Designing a minibinder against an SlmA-like domain protein

The target is the Tetracyclin repressor SlmA-like C-terminal domain-containing protein from Actinomycetes.

Target sequence: MRGSGRMAALQLIEAIDQHGAERVSQVRDVLVRHPDVRVQDLDVAAELVVGTVELNTHKLMATPHPVQVERVEKELVAMITRYLHGDR

Starting minibinder: STALVVGLMLQFMKGFIDQLPPEQAVAPLEELNKLVDIHNKIIATDDPVVERELEDEFARSLEKFVETFIEQRNA

Predicted starting complex, target first:
Amino acid sequence: MRGSGRMAALQLIEAIDQHGAERVSQVRDVLVRHPDVRVQDLDVAAELVVGTVELNTHKLMATPHPVQVERVEKELVAMITRYLHGDR
Amino acid sequence: STALVVGLMLQFMKGFIDQLPPEQAVAPLEELNKLVDIHNKIIATDDPVVERELEDEFARSLEKFVETFIEQRNA
């Protein structure tokens, strides 16, 4: 399996259909495998990451005026990365 | 972490498309598949310059996807 960590992220796109607990569990498994992750409670971190992405994706998809989509995406990635790496 | 966040976004966006009637889902799904292709290229590359270029392409293409979905939902 080439690029195992990257393939695990790809499999999240294709394996999860609509069960929120299952999605959180798969995110937790990704976080456990990445040594750069510095959060202490991985279950809580997985819940926060999934919920934050879900909320912000919903806002992008529901707005009648989808402006700054590119900037929102980039800032969301940066915010979550900082949280996971411990840059508080 | 980009791959994780983008992967989750794509999953949630697919979930919104799944709520559309099948005929309204065709165009948004085509746009989503383009985003998935860009994401897969990001995952596959080892070159940080290429990775940055693909991430910029992804972000620009995301706006197109959102516009397409909203047009179909409102149709």
């Amino acid at each position: 399996m080439r690029g195992s960590g990257r393939m695990a992220a790809l499999q999240l796109i294709e394996a999860i259909d609509q069960h929120g607990a299952e999605r959180v569990s798969q995110v937790r498994d990704v976080l456990v495998r990445h040594p750069d992750v510095r959060v202490q409670d991985l279950d809580v971190a997985a819940e926060l990451v999934v919920g934050t992405v879900e909320l912000n994706t919903h806002k992008l998809m529901a707005t009648p005026h989808p402006v700054q989509v590119e900037r929102v995406e980039k800032e969301l990635v940066a915010m979550i990365t900082r949280y996971l790496h411990g840059d508080r | 972490s980009t791959a994780l966040v983008v992967g989750l976004m794509l999953q949630f966006m697919k979930g919104f498309i799944d709520q559309l009637p099948p005929e309204q889902a065709v165009a948004p799904l085509e746009e989503l598949n383009k985003l998935v292709d860009i994401h897969n290229k990001i995952i596959a590359t080892d070159d940080p310059v290429v990775e940055r270029e693909l991430e910029d392409e992804f972000a620009r293409s995301l706006e197109k996807f959102v516009e397409t979905f909203i047009e179909q939902r409102n149709a």

All structures here, and all calls on whether binding rises, falls or holds, are computed rather than measured.

1. If we introduce S1K/L8W/V66I, what we see is far looser predicted binding. In the starting design, our first parent, binder L8 sits among target R23, V27, V50 and V53, while S1 rests on target T81 and V66 on target P66. The variant cannot be placed reliably, so its contacts are unknown. Tryptophan may be too bulky for the leucine's site, but the other replacements could share the blame. The parent stays.

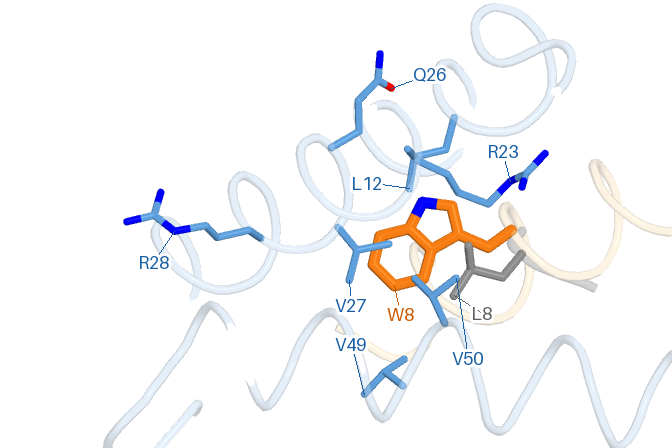
L8W laid onto the parent's pose near target R23, V27, V49 and V50, with the old side chain gray, the new one orange and target residues blue. Dashes in these pictures mark polar contacts in a single prediction; the description keeps to bonds found in a majority of the models.

2. Swapping in L8Y/M13H/E63W is predicted to leave a much weaker binder, so we keep the parent. Again there is no trustworthy pose. Binder M13, which lay against target M61, becomes more polar, and E63, beside target V69, grows much larger. Both aromatic replacements at binder position 8 now accompany large losses, which hints at limited room, though neither is tested alone.

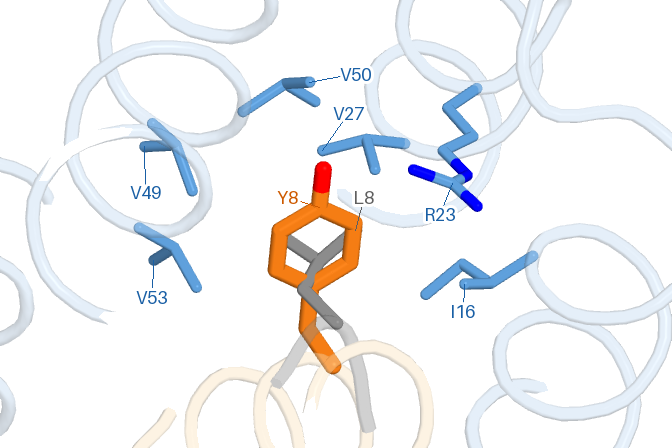
L8Y with target R23, V27, V50 and V53.

3. With D46L/A59V, the binder is expected to bind less avidly. Binder loop position 46 goes from no lasting contact to grazing target R6. On helix 3, V59 lies against target E70 as alanine did, but neighbouring F58 loses target E73, and S1 loses target T81. A branched side chain may nudge the helix out of place. Neither replacement is kept.

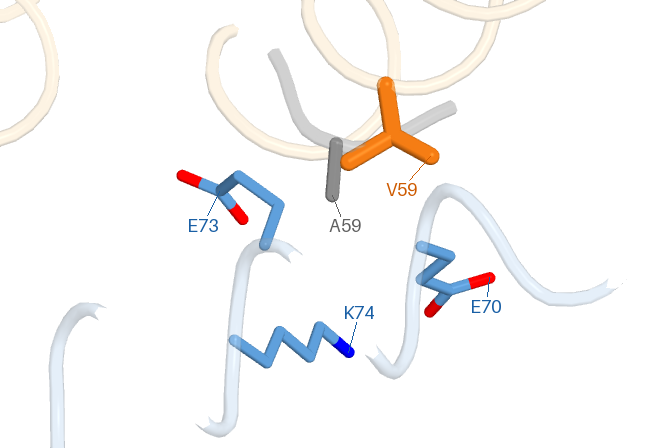
A59V beside target E70, E73 and K74.

4. With V5Y/E63V in place, modelled binding is weaker than for the parent, which stands. Binder V5, on helix 1, meets target V77 and I80; tyrosine keeps both and adds target V53, E73 and L76. Yet binder M9, F58 and L62 all lose target E73, and position 63 trades target V69 for a glancing contact with target P66. The ring may win its contacts at its neighbours' expense.

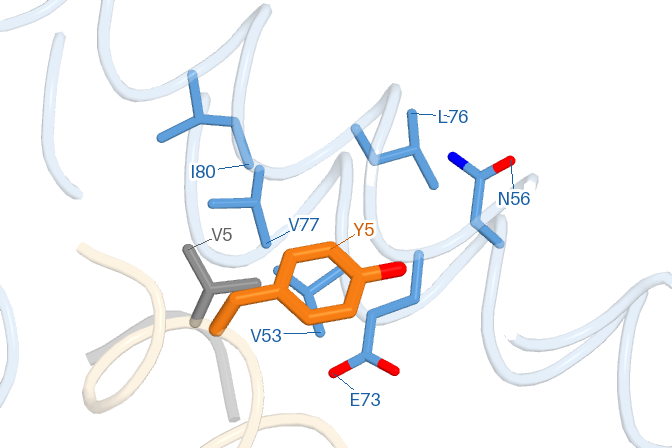
V5Y among target V53, E73, L76, V77 and I80.

5. Introduce L10H/A59E, and predicted binding becomes far looser. Binder position 10 makes no consistent contact before or after. E59 forms a salt bridge with target K74, but it also brings a negative charge close to target E70 and E73, where alanine had none. Repulsion from those acids plausibly outweighs the bridge. The parent is unchanged.

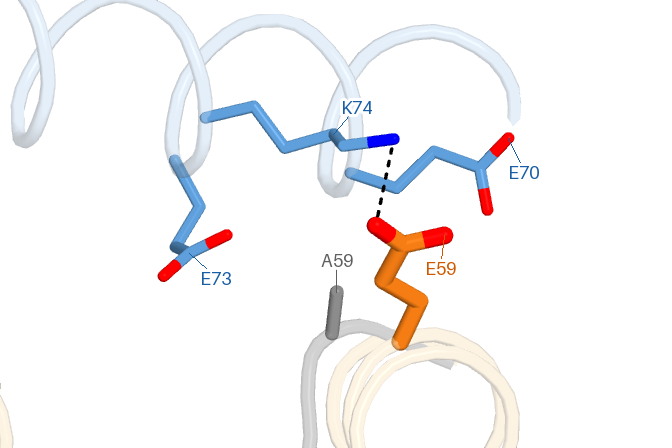
A59E with target E70, E73 and K74.

6. Swapping in F12D/V66F gives a stronger predicted binder, and this becomes the parent. Binder F12 covered target R23, V50, V53, E54 and T57. Aspartate gives up the valines and sits near the like charge of target E54, but gains a salt bridge to target R23. On helix 3, F66 extends beyond target P66 to target L60, M61 and V69, a nonpolar patch that suits a ring. Either replacement could account for the gain.

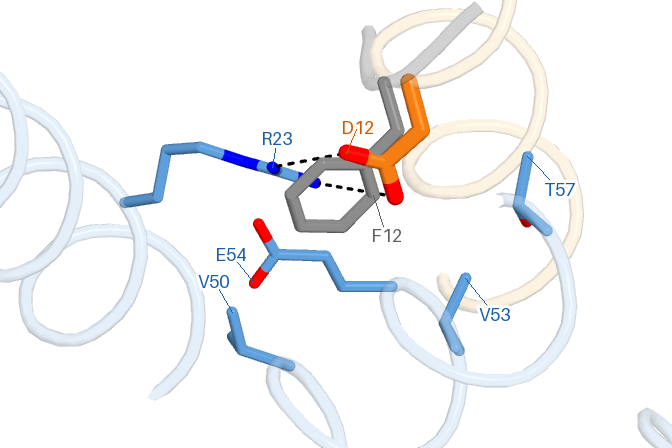
F12D with target R23, V50, V53, E54 and T57.

7. With F16W/F65I, the binder is predicted to hold the target far less avidly, and we drop both. Binder F16 lay across target H58 and M61, whereas tryptophan leaves the histidine for target M61 and A62. Binder F65 also touched target M61, and isoleucine makes no stable contact. The two phenylalanines appear to fit around that methionine in a way the new pair cannot.

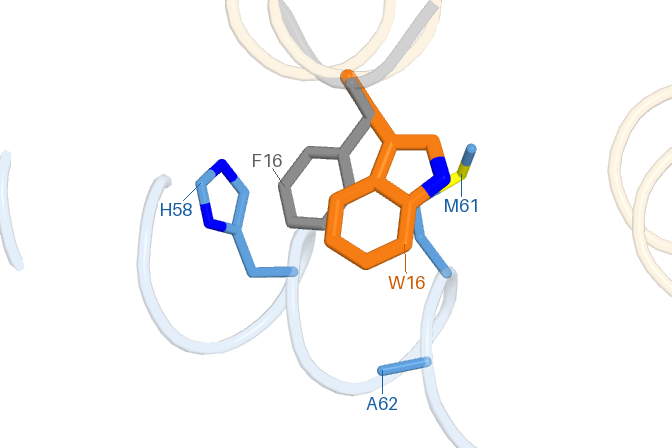
F16W near target H58, M61 and A62, with the old binder laid onto the new pose.

8. With F66V/F69Y in place, computed binding is about the same as for the parent, which we retain. Binder V66 falls back to target P66 alone, while Y69 sits on target M61 just as phenylalanine did. Elsewhere, binder D56 gains a salt bridge to target K74. Either the broad reach of binder F66 is dispensable, or other changes compensate for it.

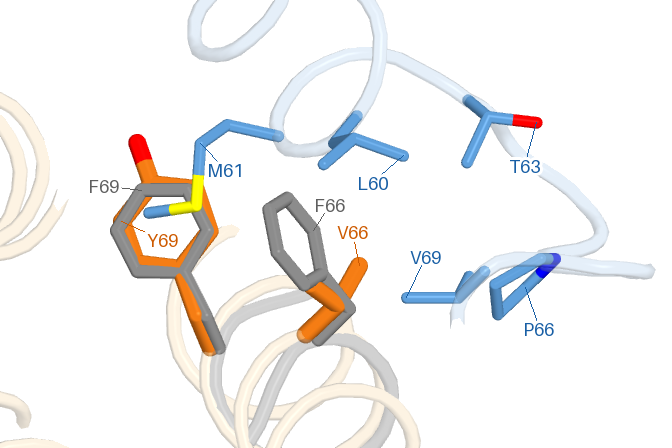
F66V/F69Y near target L60, M61, P66 and V69, with the old binder laid onto the new pose.

9. If we introduce E63K/F69Y, we see tighter predicted binding, and both replacements go into the parent. Binder E63 sat near the like charge of target E70; lysine removes that pairing and lies against the same glutamate, although no salt bridge is modelled. Binder Y69 keeps target M61. Charge relief is the likelier explanation, since F69Y also appeared in the neutral trial 8, but neither replacement is isolated.

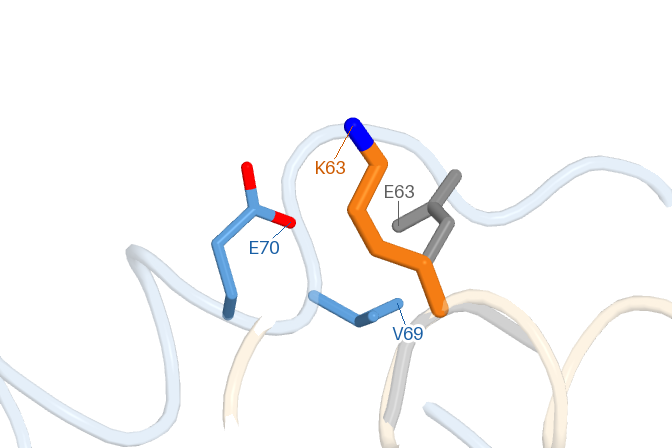
E63K beside target V69 and E70, with the old binder laid onto the new pose.

10. Swapping in D12F/G15P/F66V leaves a stronger predicted binder, our new parent. Binder F12 gives up the aspartate's salt bridge, ends the charge conflict with target E54 and regains target V50 and V53. Binder V66 holds target P66 and V69, V5 picks up target L76, and M13 reaches target T57. Position 15, in binder helix 1, has no persistent contact as glycine or proline. So the pair that helped in trial 6 is undone, yet the design improves. Proline might reshape the helix, or K63 and Y69 might change what fits; the contacts do not settle it.

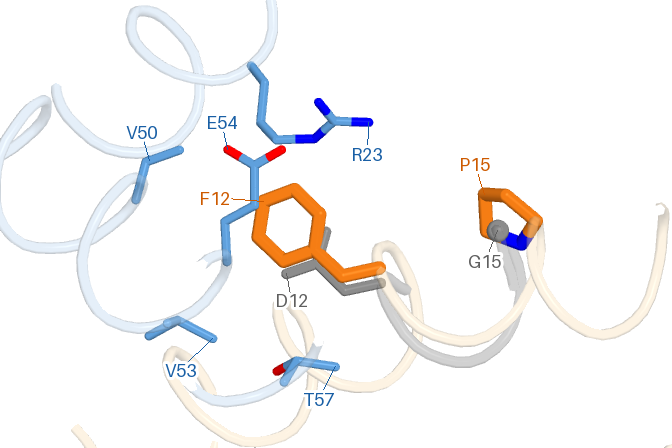
D12F/G15P with target R23, V50, V53, E54 and T57.

11. With S1R/F12E/F65H, the binder is expected to bind far less avidly, so the parent stays. Binder E12 bridges to target R23 and hydrogen bonds to target H58, but abandons the valines and approaches the charge of target E54. Binder R1 only skims target H34, T81 and L84, where serine rested on T81, and H65 puts a more polar ring on target M61. Since aspartate at position 12 was part of a gain in trial 6, an acid there cannot simply be blamed.

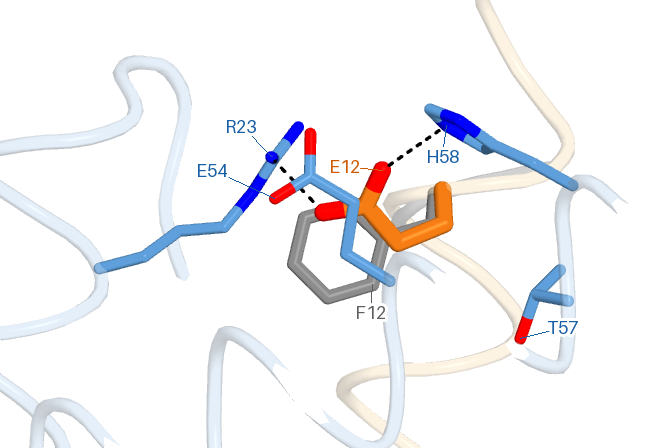
F12E near target R23, E54, T57 and H58, with the old binder laid onto the new pose.

12. With L4W/M9S in place, predicted binding is far weaker than for the parent, and neither is kept. Binder W4 spreads from target V27 to target V30, L31, V49 and L84. Binder S9 exchanges methionine's light contacts for a hydrogen bond to target E73. Along the same helix, however, V5 loses target L76, L8 loses target V27 and M13 loses target M61, suggesting that helix 1 no longer seats as well.

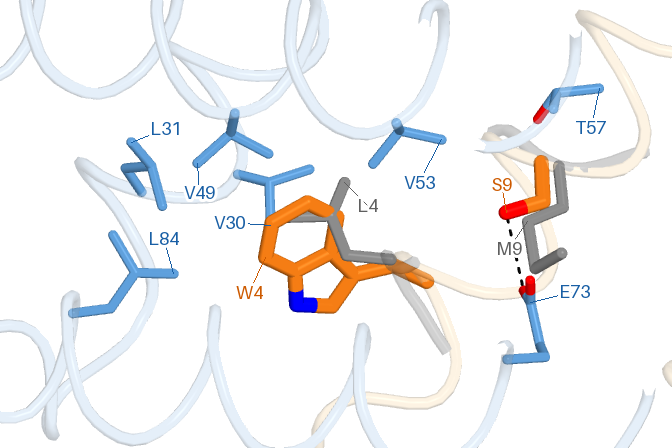
L4W/M9S with target V30, L31, V49, E73 and L84.

13. Introducing F16V/A59I loosens predicted binding, so we stay with the parent. Binder V16 still meets target M61 but misses target H58. Binder I59 keeps target E70 and loses the alanine's contact with target K74. This echoes both the loss of target H58 in trial 7 and the larger residues at position 59 in trials 3 and 5, so either replacement could be costly.

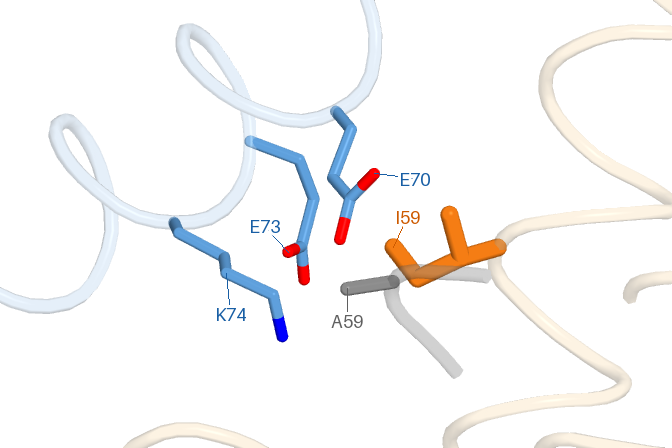
A59I beside target E70, E73 and K74.

14. Swapping in V6H/Q24N leaves a binder predicted to be about equally good, and the parent is retained. Binder V6 only brushed target E73, whereas histidine hydrogen bonds to it. Position 24, on binder helix 2, has no regular contact either way. Binder E55 meanwhile leaves target E73 and V77, while M9 and T2 take up those contacts, so the changes may roughly cancel.

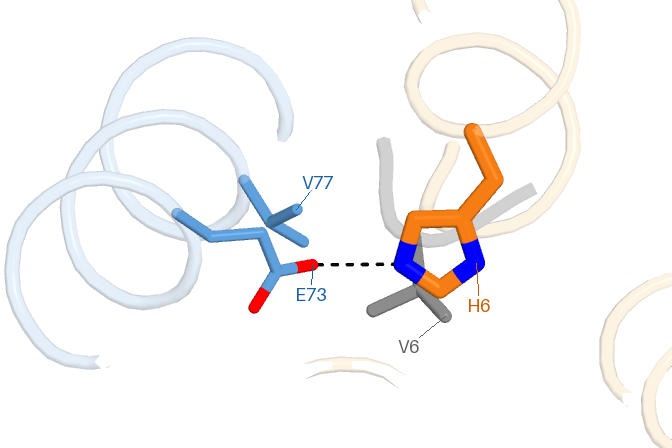
V6H beside target E73 and V77.

15. With L62V/R73L, the modelled binder holds the target less avidly, and both are set aside. Binder L62 spanned target V69 and E73, but the shorter valine reaches only the former. Binder R73 donated a hydrogen bond to the backbone of target M61, which a leucine side chain cannot do. Binder V66 also loses target P66, consistent with a poorer grip along helix 3.

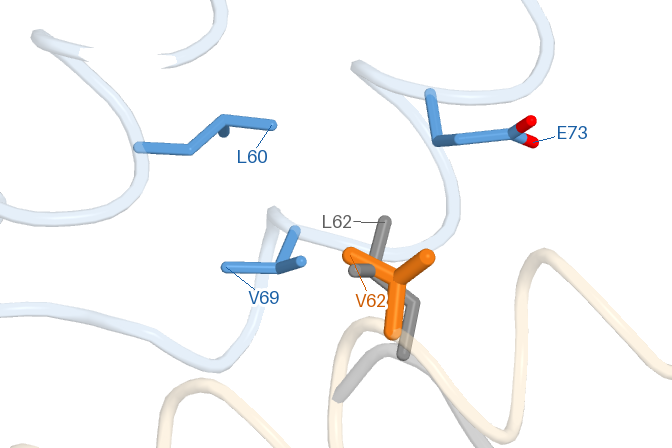
L62V with target L60, V69 and E73.

16. With D47S/R73K in place, predicted binding is about the same as for the parent, which stays. Binder loop position 47 has no lasting contact in either form. K73 preserves the hydrogen bond to the backbone of target M61. Alongside trial 15, this suggests that a long donor side chain serves here, whether arginine or lysine.

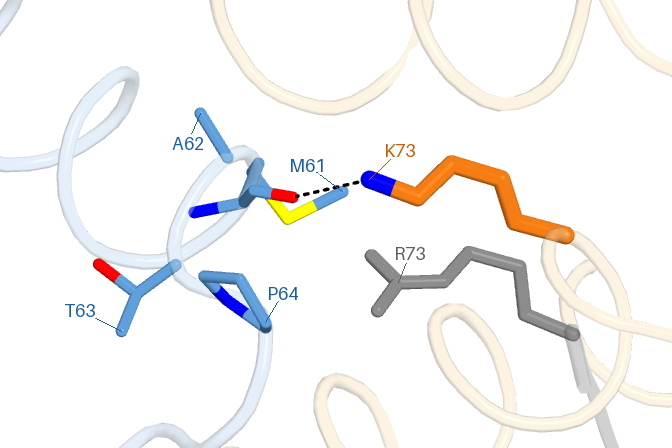
R73K near target M61, A62, T63 and P64.

17. If we introduce M9D/V66I, predicted binding is looser, and we keep the parent. Binder M9 lightly touched target V53, T57, L60, E73 and L76. Aspartate puts a charge in that largely uncharged setting, close to the like charge of target E73. Binder I66 shifts from target P66 and V69 to target L60 and M61. Repulsion is a reasonable suspect, though the shift may matter too.

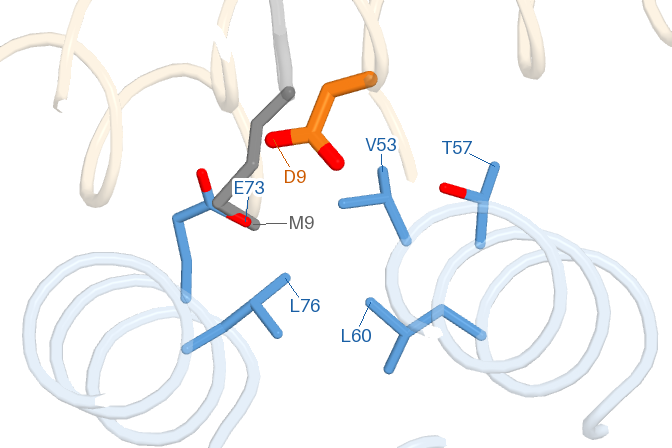
M9D with target V53, T57, L60, E73 and L76.

The best design overall comes from trial 10. It differs from the start by G15P/E63K/F69Y and is predicted to bind far better, with a confidently modelled interface.

Final sequence: STALVVGLMLQFMKPFIDQLPPEQAVAPLEELNKLVDIHNKIIATDDPVVERELEDEFARSLKKFVETYIEQRNA

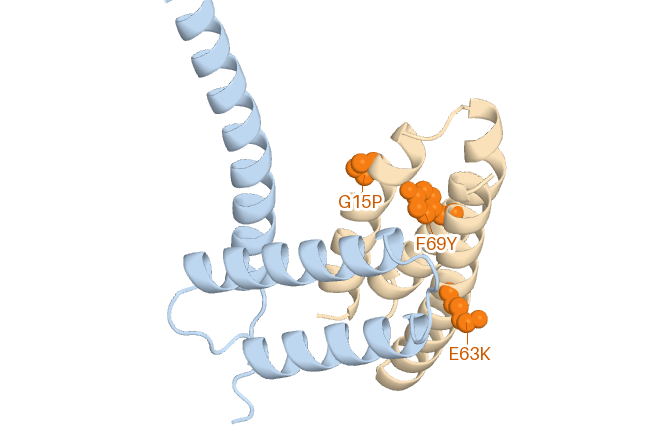
The whole final complex, with the target pale blue, the binder pale orange and the side chains of G15P/E63K/F69Y as orange spheres.

The predictions favor a mostly nonpolar face built from binder helices 1 and 3. On helix 1, modest aliphatic side chains at L4, V5 and L8 cover target V27, V50, V53, L76, V77 and I80. Binder F12 spans target R23, V50, V53, E54 and T57, though aspartate there also featured in an improved design. Binder M13, F16, F65 and Y69 surround target M61 with nonpolar and aromatic groups, while L62 and V66 cover target V69. As replacements came in groups, preferences at single positions remain inferences.

Around that face, the predictions favor a small residue at binder position 59, lysine over glutamate at 63 next to target E70, and arginine or lysine at 73 for the backbone of target M61. The best design also keeps binder Q11 hydrogen bonded to target R23 and D56 paired with target K74. They argue against new acids at binder positions 9 and 59, large aromatics at 4, 5 and 8, and giving up the phenylalanines at 16 and 65. Extra contacts from a larger side chain are a poor guide when the neighbours lose theirs.